The target is a YbaB/EbfC family nucleoid-associated protein from Glycomyces.

Target sequence: MKEVEPMDAARQRLDEWKARMESHAADLAAANEELASVKATYQDPNGVVTITVDSSGNLTDLVLSTRVQRQAPEETARQIKDALAAAKRQAAQLTSEVAARRFGADSPTTKALTDYARSGLDPEES
Starting binder: SDEIDEFLEELSEEELEQLTREGDEFMDRLEKVASGEMSKEELMEYLAKNLPLFKKVIDIMNQ

Here is the predicted structure of the unmutated complex.
Amino acid sequence: MKEVEPMDAARQRLDEWKARMESHAADLAAANEELASVKATYQDPNGVVTITVDSSGNLTDLVLSTRVQRQAPEETARQIKDALAAAKRQAAQLTSEVAARRFGADSPTTKALTDYARSGLDPEES
Amino acid sequence: SDEIDEFLEELSEEELEQLTREGDEFMDRLEKVASGEMSKEELMEYLAKNLPLFKKVIDIMNQ
């Protein structure tokens, strides 16, 4: 029966631990990249306004149809605000779905990501 | 590598066995972090408080 030196056993375990830590880091990096690339595009039911937001809720694209020339500016403003809110809700929903797939639906990590994404819809919450 | 080898050479057989137990315990908790069952902050606190030999290995590896 061969004797395994304690130091050689420790070195073997270090290699195994390092490989497992590296695999976890790669998975986390992929999850973070997917979360960062979330974006949502929303068009109102009448096709007047189309809005795209990114993962932070920032407006990245706004398209208005020629129909805006046939309505009061106040109506267009309301449609833009409503579409922006809807696009933000869709982005938050997508963030939730990515988090649930990557970390499990009931995990503390998924709950934290979901809560953060939803707070972007109402930043004055205290 | 050379620095980790120097550290390991300073350890007794009992300390090497402790290091092995500490490393395995850390990996079990790392799996819980990966699955979202435990936070990274909780893992780092546990490492600092409970896994002194493994913490030294991590510190050397992160130089």
């Amino acid at each position: 029966m061969k004797e395994v030196e304690p130091m050689d056993a420790a070195r073997q375990r270090l290699d195994e631990w390092k490989a497992r830590m590296e695999s976890h880091a790669a998975d986390l990096a992929a999850a973070n990249e997917e979360l960062a690339s979330v974006k949502a595009t929303y068009q109102d039911p009448n096709g007047v306004v189309t809005i795209t937001v990114d993962s932070s809720g920032n407006l990245t694209d706004l398209v208005l149809s020629t129909r805006v020339q046939r309505q009061a500016p106040e109506e267009t403003a309301r449609q833009i605000k409503d579409a922006l809110a809807a696009a933000k809700r869709q982005a938050a929903q997508l963030t939730s779905e990515v988090a649930a797939r990557r970390f499990g639906a009931d995990s503390p990590t998924t709950k934290a990501l979901t809560d953060y994404a939803r707070s972007g819809l109402d930043p004055e919450e205290s | 590598s050379d620095e980790i080898d120097e550290f390991l050479e300073e350890l007794s057989e009992e300390e090497l066995e402790q290091l092995t137990r500490e490393g395995d315990e850390f990996m079990d908790r790392l799996e819980k972090v990966a699955s979202g069952e435990m936070s990274k902050e909780e893992l780092m606190e546990y490492l600092a408080k409970n896994l002194p030999l493994f913490k030294k290995v991590i510190d050397i590896m992160n130089q």

Everything below is computed: a structure prediction model supplies the poses and the verdicts on each change, and nobody has measured binding at the bench.

The first round makes three changes to the binder: E9L on helix 1, plus E31H and S35D on helix 2. In the starting design, E9 rests against the target's M7, E31 forms a salt bridge with the target's R20, and S35 only grazes the target's F103 and S107. The predicted effect on target engagement is a large reduction relative to the working design, which stays as it is. The model can't place this variant reliably, so there are no new contacts to read. One plausible factor is that E9L and E31H remove two acids from a binder facing a target surface rich in arginine, but the three changes can't be separated.

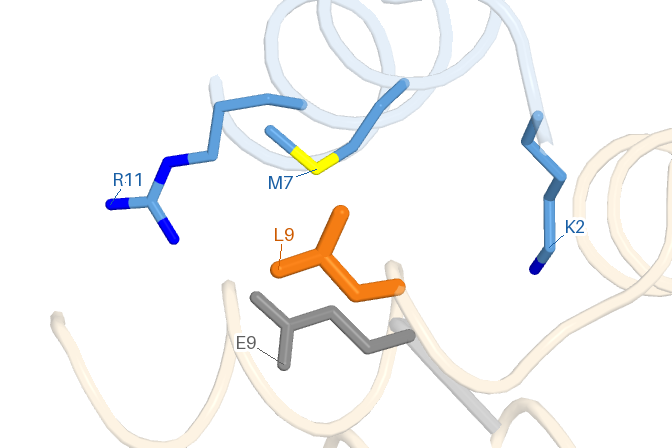
Close-up of E9L near the target's K2, M7 and R11, with the old side chain in gray, the new one orange and the target's residues blue. Each close-up shows one of several predicted models, with close polar atoms joined by dashes; the text follows the consensus of the predictions, so the two can differ.

The next round pairs D5E on helix 1 with G23S on helix 2. D5 has a salt bridge to the target's R11, while G23 sits near the target's W17 with little real contact. Versus the working design, this variant is probably much the weaker binder, so neither change is kept. Again the pose is too uncertain to interpret. D5E keeps the negative charge, so lost charge is not an obvious explanation; the added side chain at G23 may be the trouble, though this pair can't show it.

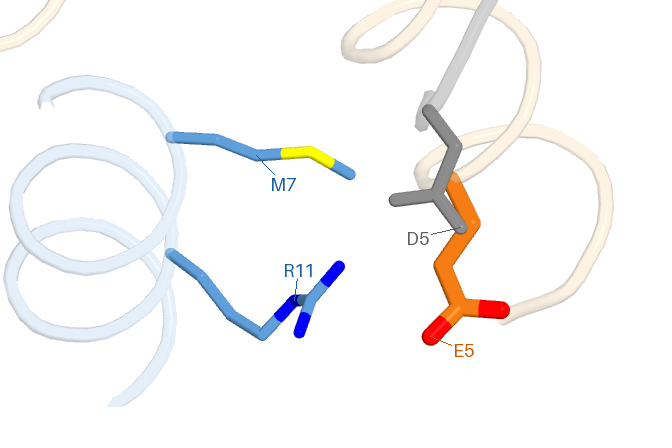
Close-up of D5E beside the target's M7 and R11.

Now two changes on helix 2, L19M and D24W. L19 has only a marginal contact with the target's W17. D24 does more: a salt bridge to the target's R13 and a hydrogen bond to W17. The pair seems, by prediction, to hurt binding badly, and the working design is unchanged. No dependable pose comes back. The likely problem is that tryptophan can't replace the charge D24 offers R13, although L19M may share the blame.

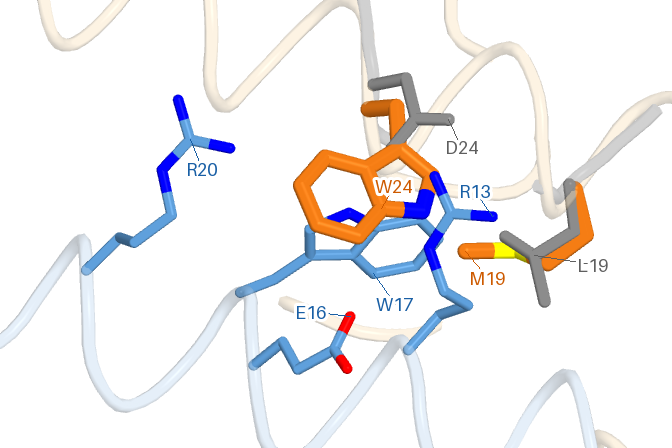
Close-up of D24W and L19M, laid onto the earlier design's pose, with the target's R13, E16, W17 and R20.

Position 9 comes up again, this time alone: E9R, swapping an acid for a base where the old side chain rests on the target's M7. Predicted engagement is reduced relative to the working design, so E9 stays. R9 still lies against M7, which means the listed contacts don't explain the drop. A reasonable inference is charge: the target's R11 is close by, and a second arginine is poor company for it.

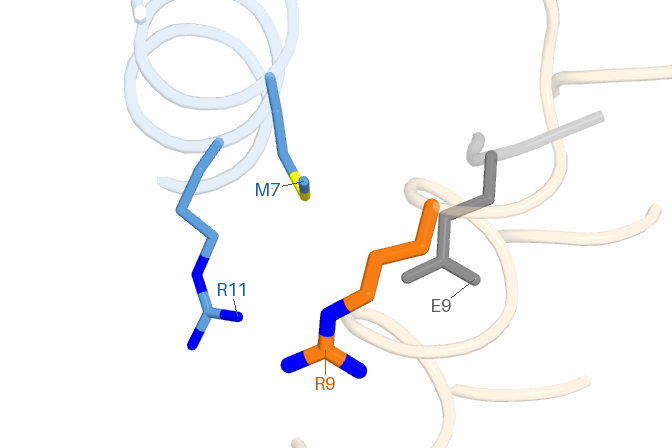
Close-up of E9R near the target's M7 and R11.

Two helix 2 positions change together next, E13F and M27I. E13 sits against the target's P6, and M27 covers the target's W17, R20 and M21. Versus the working design, the double variant is probably the weaker binder, and it is dropped. F13 still meets P6, while I27 keeps W17 and R20 but loses M21. Isoleucine's shorter side chain may simply cover less here, though E13F could also contribute.

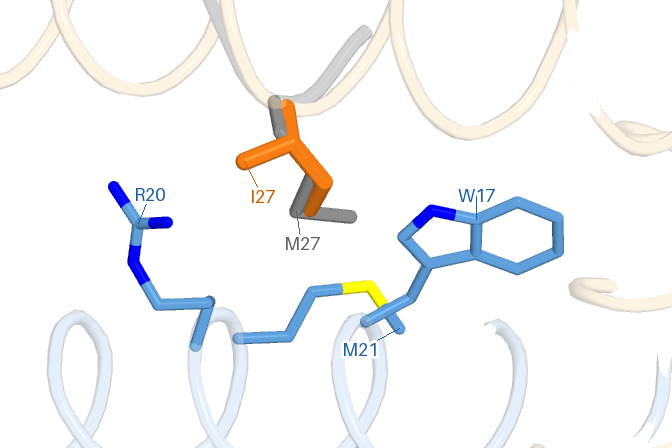
Close-up of M27I with the target's W17, R20 and M21.

This round combines L16F on helix 2 with F54H on helix 4. L16 packs against the target's P6, and F54 against the target's W17. Together they seem to hurt binding by a wide margin, as far as the model can tell, so both original residues remain. The variant has no trustworthy placement. Histidine is more polar than phenylalanine and so probably a poorer partner for W17, but the bulkier residue at 16 is an equally open suspect.

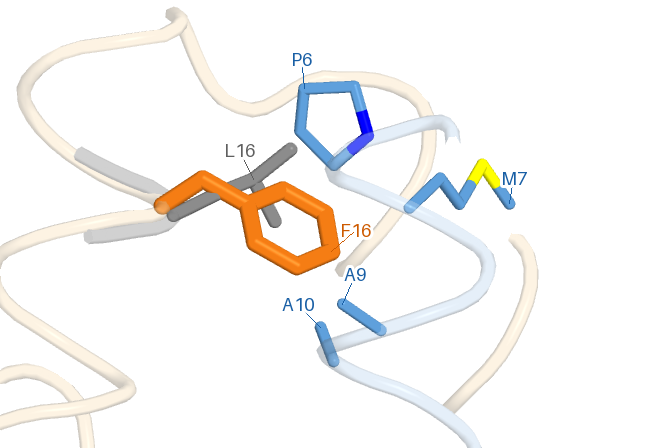
Close-up of L16F, laid onto the earlier design's pose, with the target's P6, M7, A9 and A10.

Three changes follow: D5N on helix 1, L19M on helix 2 and F54L on helix 4. The old residues give a salt bridge to the target's R11 (D5), a slight touch on W17 (L19) and firmer packing on that same W17 (F54). The predicted effect is a strong reduction in engagement relative to the working design, which carries on unchanged. The pose is unresolved. D5N gives up the charge that pairs with R11, and F54L gives up an aromatic ring beside W17; either could matter, and the round doesn't say which.

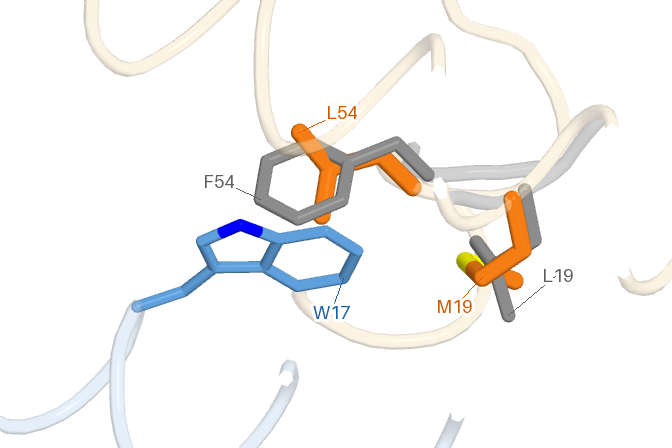
Close-up of F54L and L19M, laid onto the earlier design's pose, with the target's W17.

Next is a single change on helix 2, T20D. T20 merely skirts the target's R13 and W17. Versus the working design, the T20D variant is probably the stronger binder, so D20 is carried forward. It forms a salt bridge with R13, a simple match of opposite charges. Other contacts appear too: D5 now also packs on the target's M7, and the backbones of A34 and S35 hydrogen-bond to the target's T109.

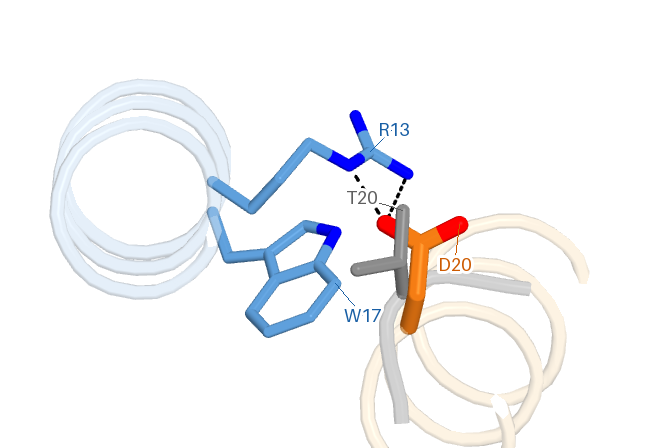
Close-up of T20D with the target's R13 and W17.

With D20 in place, D20S is tried alongside M27F. D20 holds the salt bridge to R13, and M27 still spans W17, R20 and M21. This combination seems, in the model's estimate, to hurt binding severely, and the working design keeps both residues. There is no clear pose to examine. Serine has no charge to offer R13, which fits the gain seen with T20D, but the rigid ring at 27 may be just as much to blame.

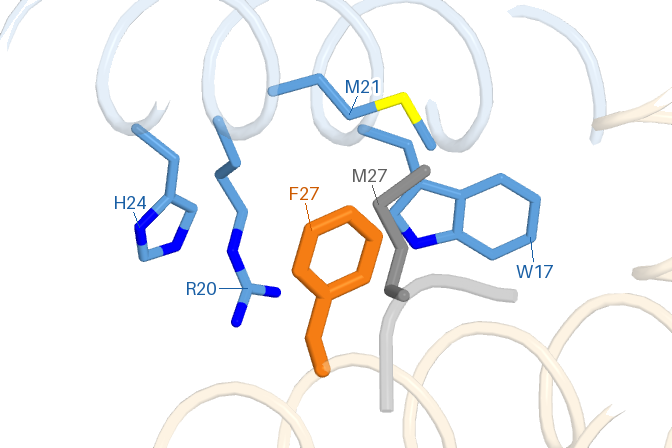
Close-up of M27F with the target's W17, R20, M21 and H24.

L8W, on helix 1, is tested by itself. L8 packs on the target's M7, A10 and L14. Predicted engagement is reduced relative to the working design, so the leucine stays. W8 keeps only A10. Elsewhere, L16 loses P6 and the backbone bonds from A34 and S35 to T109 vanish, while A34 gains H24 and M61 gains L14. The bulk of tryptophan probably doesn't fit where leucine did, and those gains don't appear to make up for it.

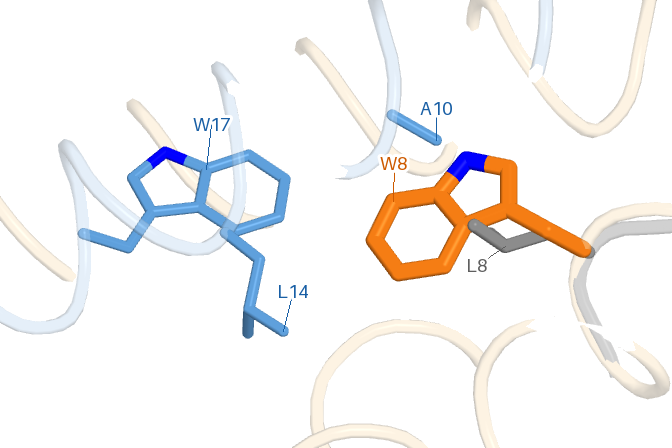
Close-up of L8W, with the old binder laid onto the new pose, and the target's A10, L14 and W17.

Here three changes arrive at once: I4Q on helix 1, with D20Y and G23V on helix 2. I4 lies loosely near the target's R11 and L14, D20 has its salt bridge to R13, and G23 is just within reach of W17. Versus the working design, the triple variant is probably far weaker, and none of it is kept. The model offers no firm placement. Losing the acid opposite R13 is a likely contributor, with I4Q and G23V unresolved.

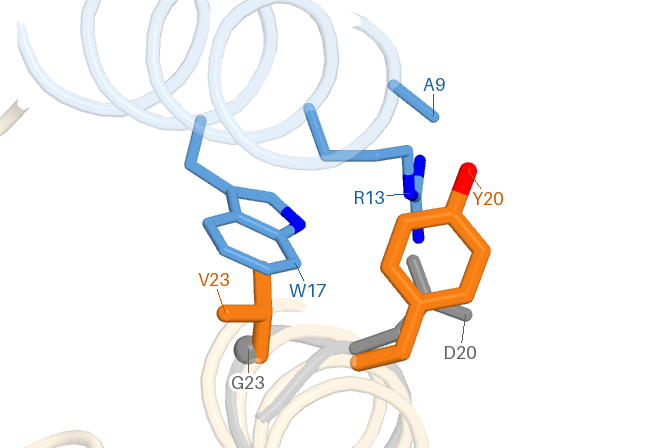
Close-up of D20Y and G23V, laid onto the earlier design's pose, with the target's A9, R13 and W17.

Another triple: D5A on helix 1, D28N on helix 2 and F54Y on helix 4. D5 packs on M7 and salt-bridges R11, D28 has no lasting contact with the target, and F54 packs on W17. The set seems to hurt binding a great deal, by prediction, so the working design stands. The binder shifts in its pose. A5 hardly reaches R11, N28 only brushes R20, and Y54 still packs on W17. L19 loses W17, and the backbone bonds to T109 go as well. The missing charge at 5 is a fair suspect, not a proven one.

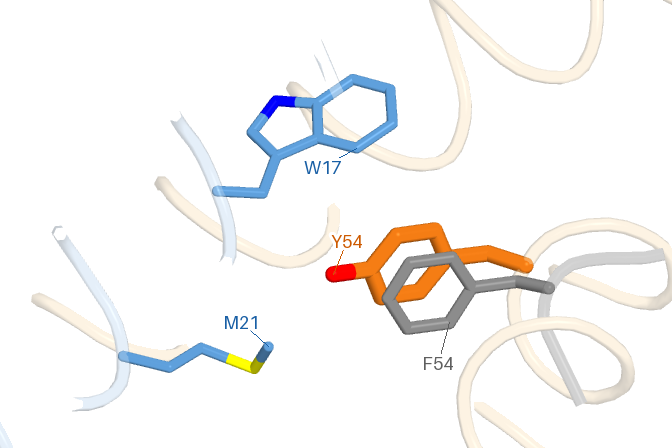
Close-up of F54Y with the target's W17 and M21.

Attention moves to the end of helix 2 with A34R and S35T. Both old residues meet the target's T109 through backbone hydrogen bonds, and the side chain of A34 adds little. Predicted engagement is improved relative to the working design, and both changes are carried forward. R34 packs on H24 and F103, its side chain hydrogen-bonds to the backbone of R102, and its own backbone keeps T109. T35 retains the contacts S35 had, while D5 loses M7 but keeps R11. The longer, polar arginine probably accounts for much of the gain, though the two changes were not tested apart.

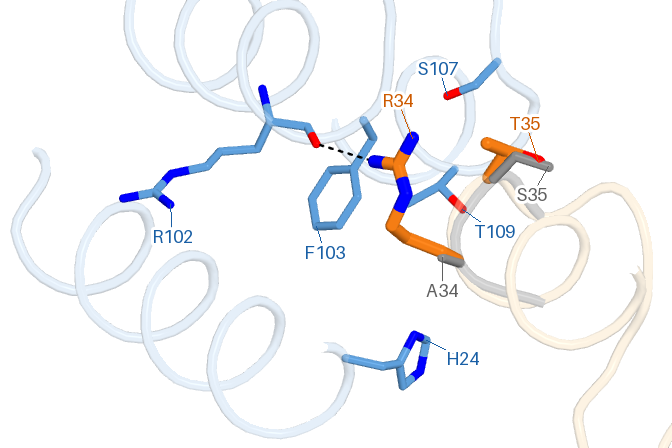
Close-up of A34R and S35T with the target's H24, R102, F103, S107 and T109.

Now I4G on helix 1 is combined with L19I and R34K on helix 2. I4 packs on L14, L19 on W17, and R34 has the contacts just described. Versus the working design, this variant is probably the weaker binder, so all three residues stay. G4 and I19 have no lasting target contact. K34 keeps F103 and the backbone bond to T109 but loses H24 and R102. D24 swaps its hydrogen bond to W17 for a salt bridge to R20, D20 adds packing on R13, and M61 picks up M21. Less nonpolar contact is the likely theme, with the blame shared.

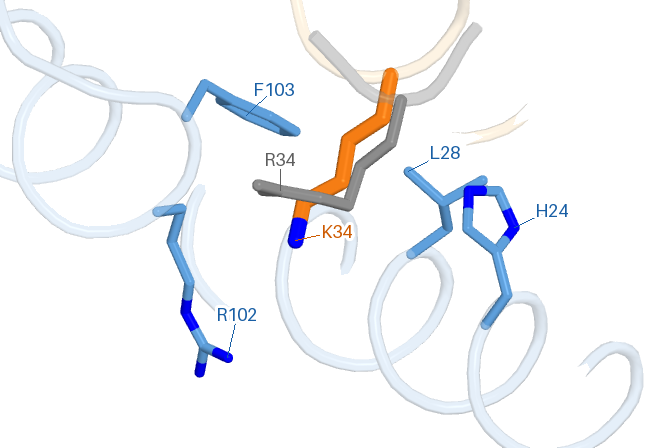
Close-up of R34K with the target's H24, L28, R102 and F103.

M27E is a clean single test on helix 2. M27 covers W17, R20 and M21. The change seems, on the model's reading, to hurt binding heavily, and methionine remains. E27 does form a salt bridge with R20, and packs on it, but W17 and M21 are lost. L19 and D24 also let go of W17. The inference is that this spot needs a greasy side chain more than another charge.

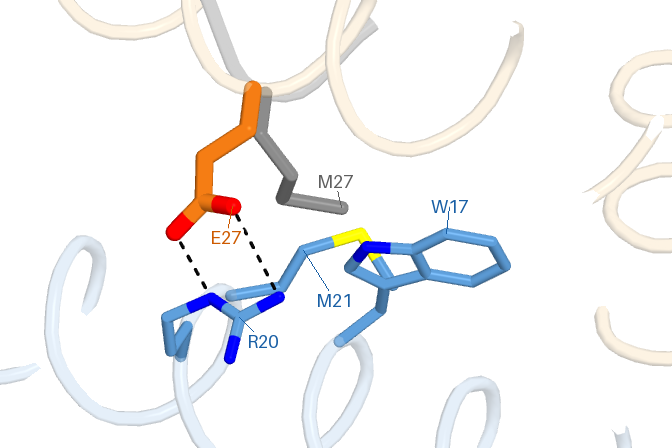
Close-up of M27E with the target's W17, R20 and M21.

Three changes go in together: D5E on helix 1, with M27L and T35V on helix 2. D5 salt-bridges R11, M27 packs on W17, R20 and M21, and T35 bonds to T109 through its backbone. Predicted engagement is improved relative to the working design, so all three are carried forward. E5 keeps the salt bridge and also packs on R11. L27 holds the same three residues as M27, V35 keeps the T109 bonds, and D24 gains a salt bridge to R20. Glutamate's extra length may help at 5, but no single change can claim the result.

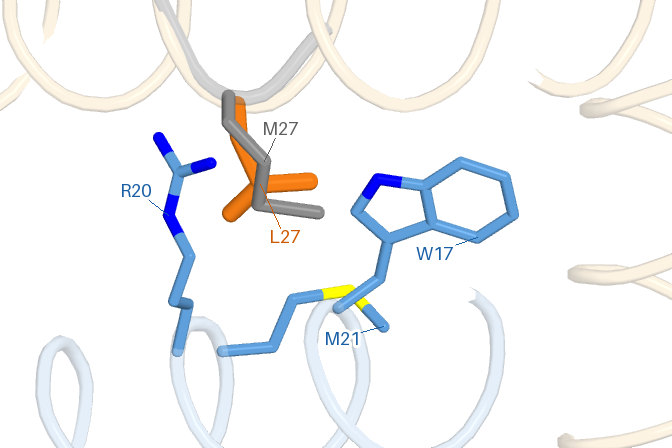
Close-up of M27L with the target's W17, R20 and M21.

This round alters charge at three places: L8E on helix 1, with E13R and D20R on helix 2. L8 packs on M7, E13 on P6, and D20 both packs on R13 and salt-bridges it. Versus the working design, the variant is probably much the weaker binder, and it is discarded. Its pose can't be trusted. D20R would set like charge against R13, and L8E puts a charge where a nonpolar residue sat; both are plausible causes.

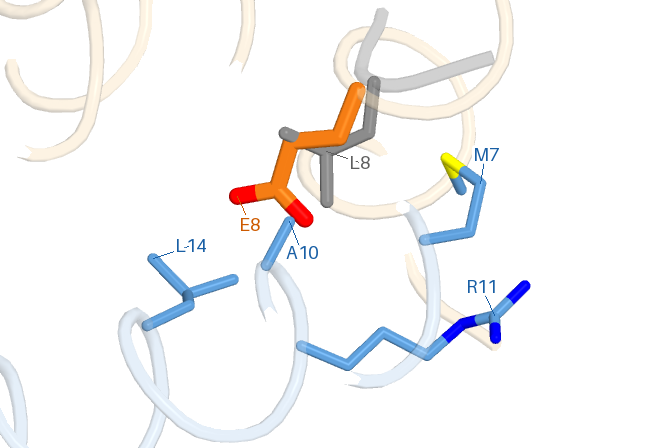
Close-up of L8E, laid onto the earlier design's pose, with the target's M7, A10, R11 and L14.

The last round is F26L alone, on helix 2. F26 has only a faint contact with the target's M21. The change seems to hurt binding substantially, again by prediction, so F26 stays. L26 actually gains packing on W17, but L19 and D24 lose W17, and D24 also loses R20. The direct contacts of residue 26 don't account for such a large drop; perhaps the phenylalanine matters more for holding its neighbors in place.

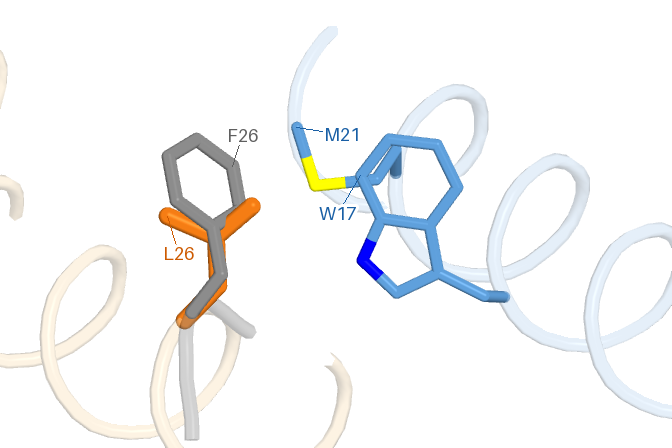
Close-up of F26L with the target's W17 and M21.

The best design overall is therefore the one carrying D5E, T20D, M27L, A34R and S35V, and it is predicted to be far better than the start.

Final design: SDEIEEFLEELSEEELEQLDREGDEFLDRLEKVRVGEMSKEELMEYLAKNLPLFKKVIDIMNQ

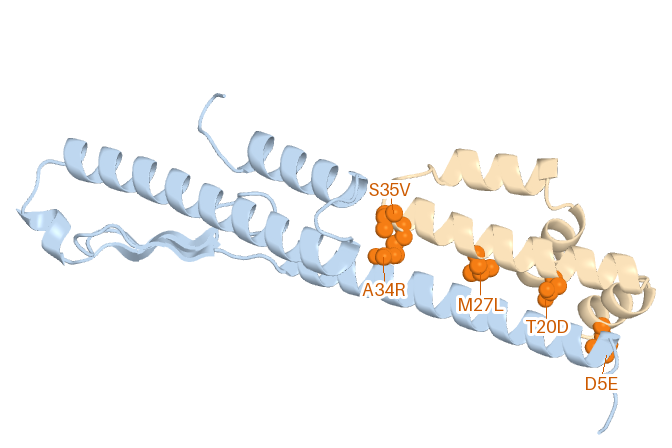
The whole final complex, with the target pale blue, the binder pale orange and the side chains that differ from the start shown as orange spheres.

So what does this target want? The predictions favor acids facing its arginines. D20 opposite R13 has the best support, since T20D helps alone and serine, tyrosine and arginine there appear only in losing sets. An acid at 5 suits R11, and D24 serves R13, R20 and W17. Keep E9 too: arginine there loses even by itself.

Around W17 and M21, the predictions favor nonpolar side chains. Position 27 takes methionine or leucine, while glutamate fails alone and isoleucine and phenylalanine fail in company. L8 should stay a leucine, as tryptophan is worse on its own. F26 looks worth protecting despite its faint contact. L19 and F54 are best left alone, with less certainty, because their replacements always came with other changes.

At the end of helix 2, arginine at 34 reaches H24, F103 and the backbone of R102, and looks preferable to alanine or lysine, though never tested in isolation. Position 35 tolerates serine, threonine or valine while its backbone holds T109. Avoid trading grease for charge at 8 or 27, placing positive charge near R11 or R13, and, more tentatively, filling in G23.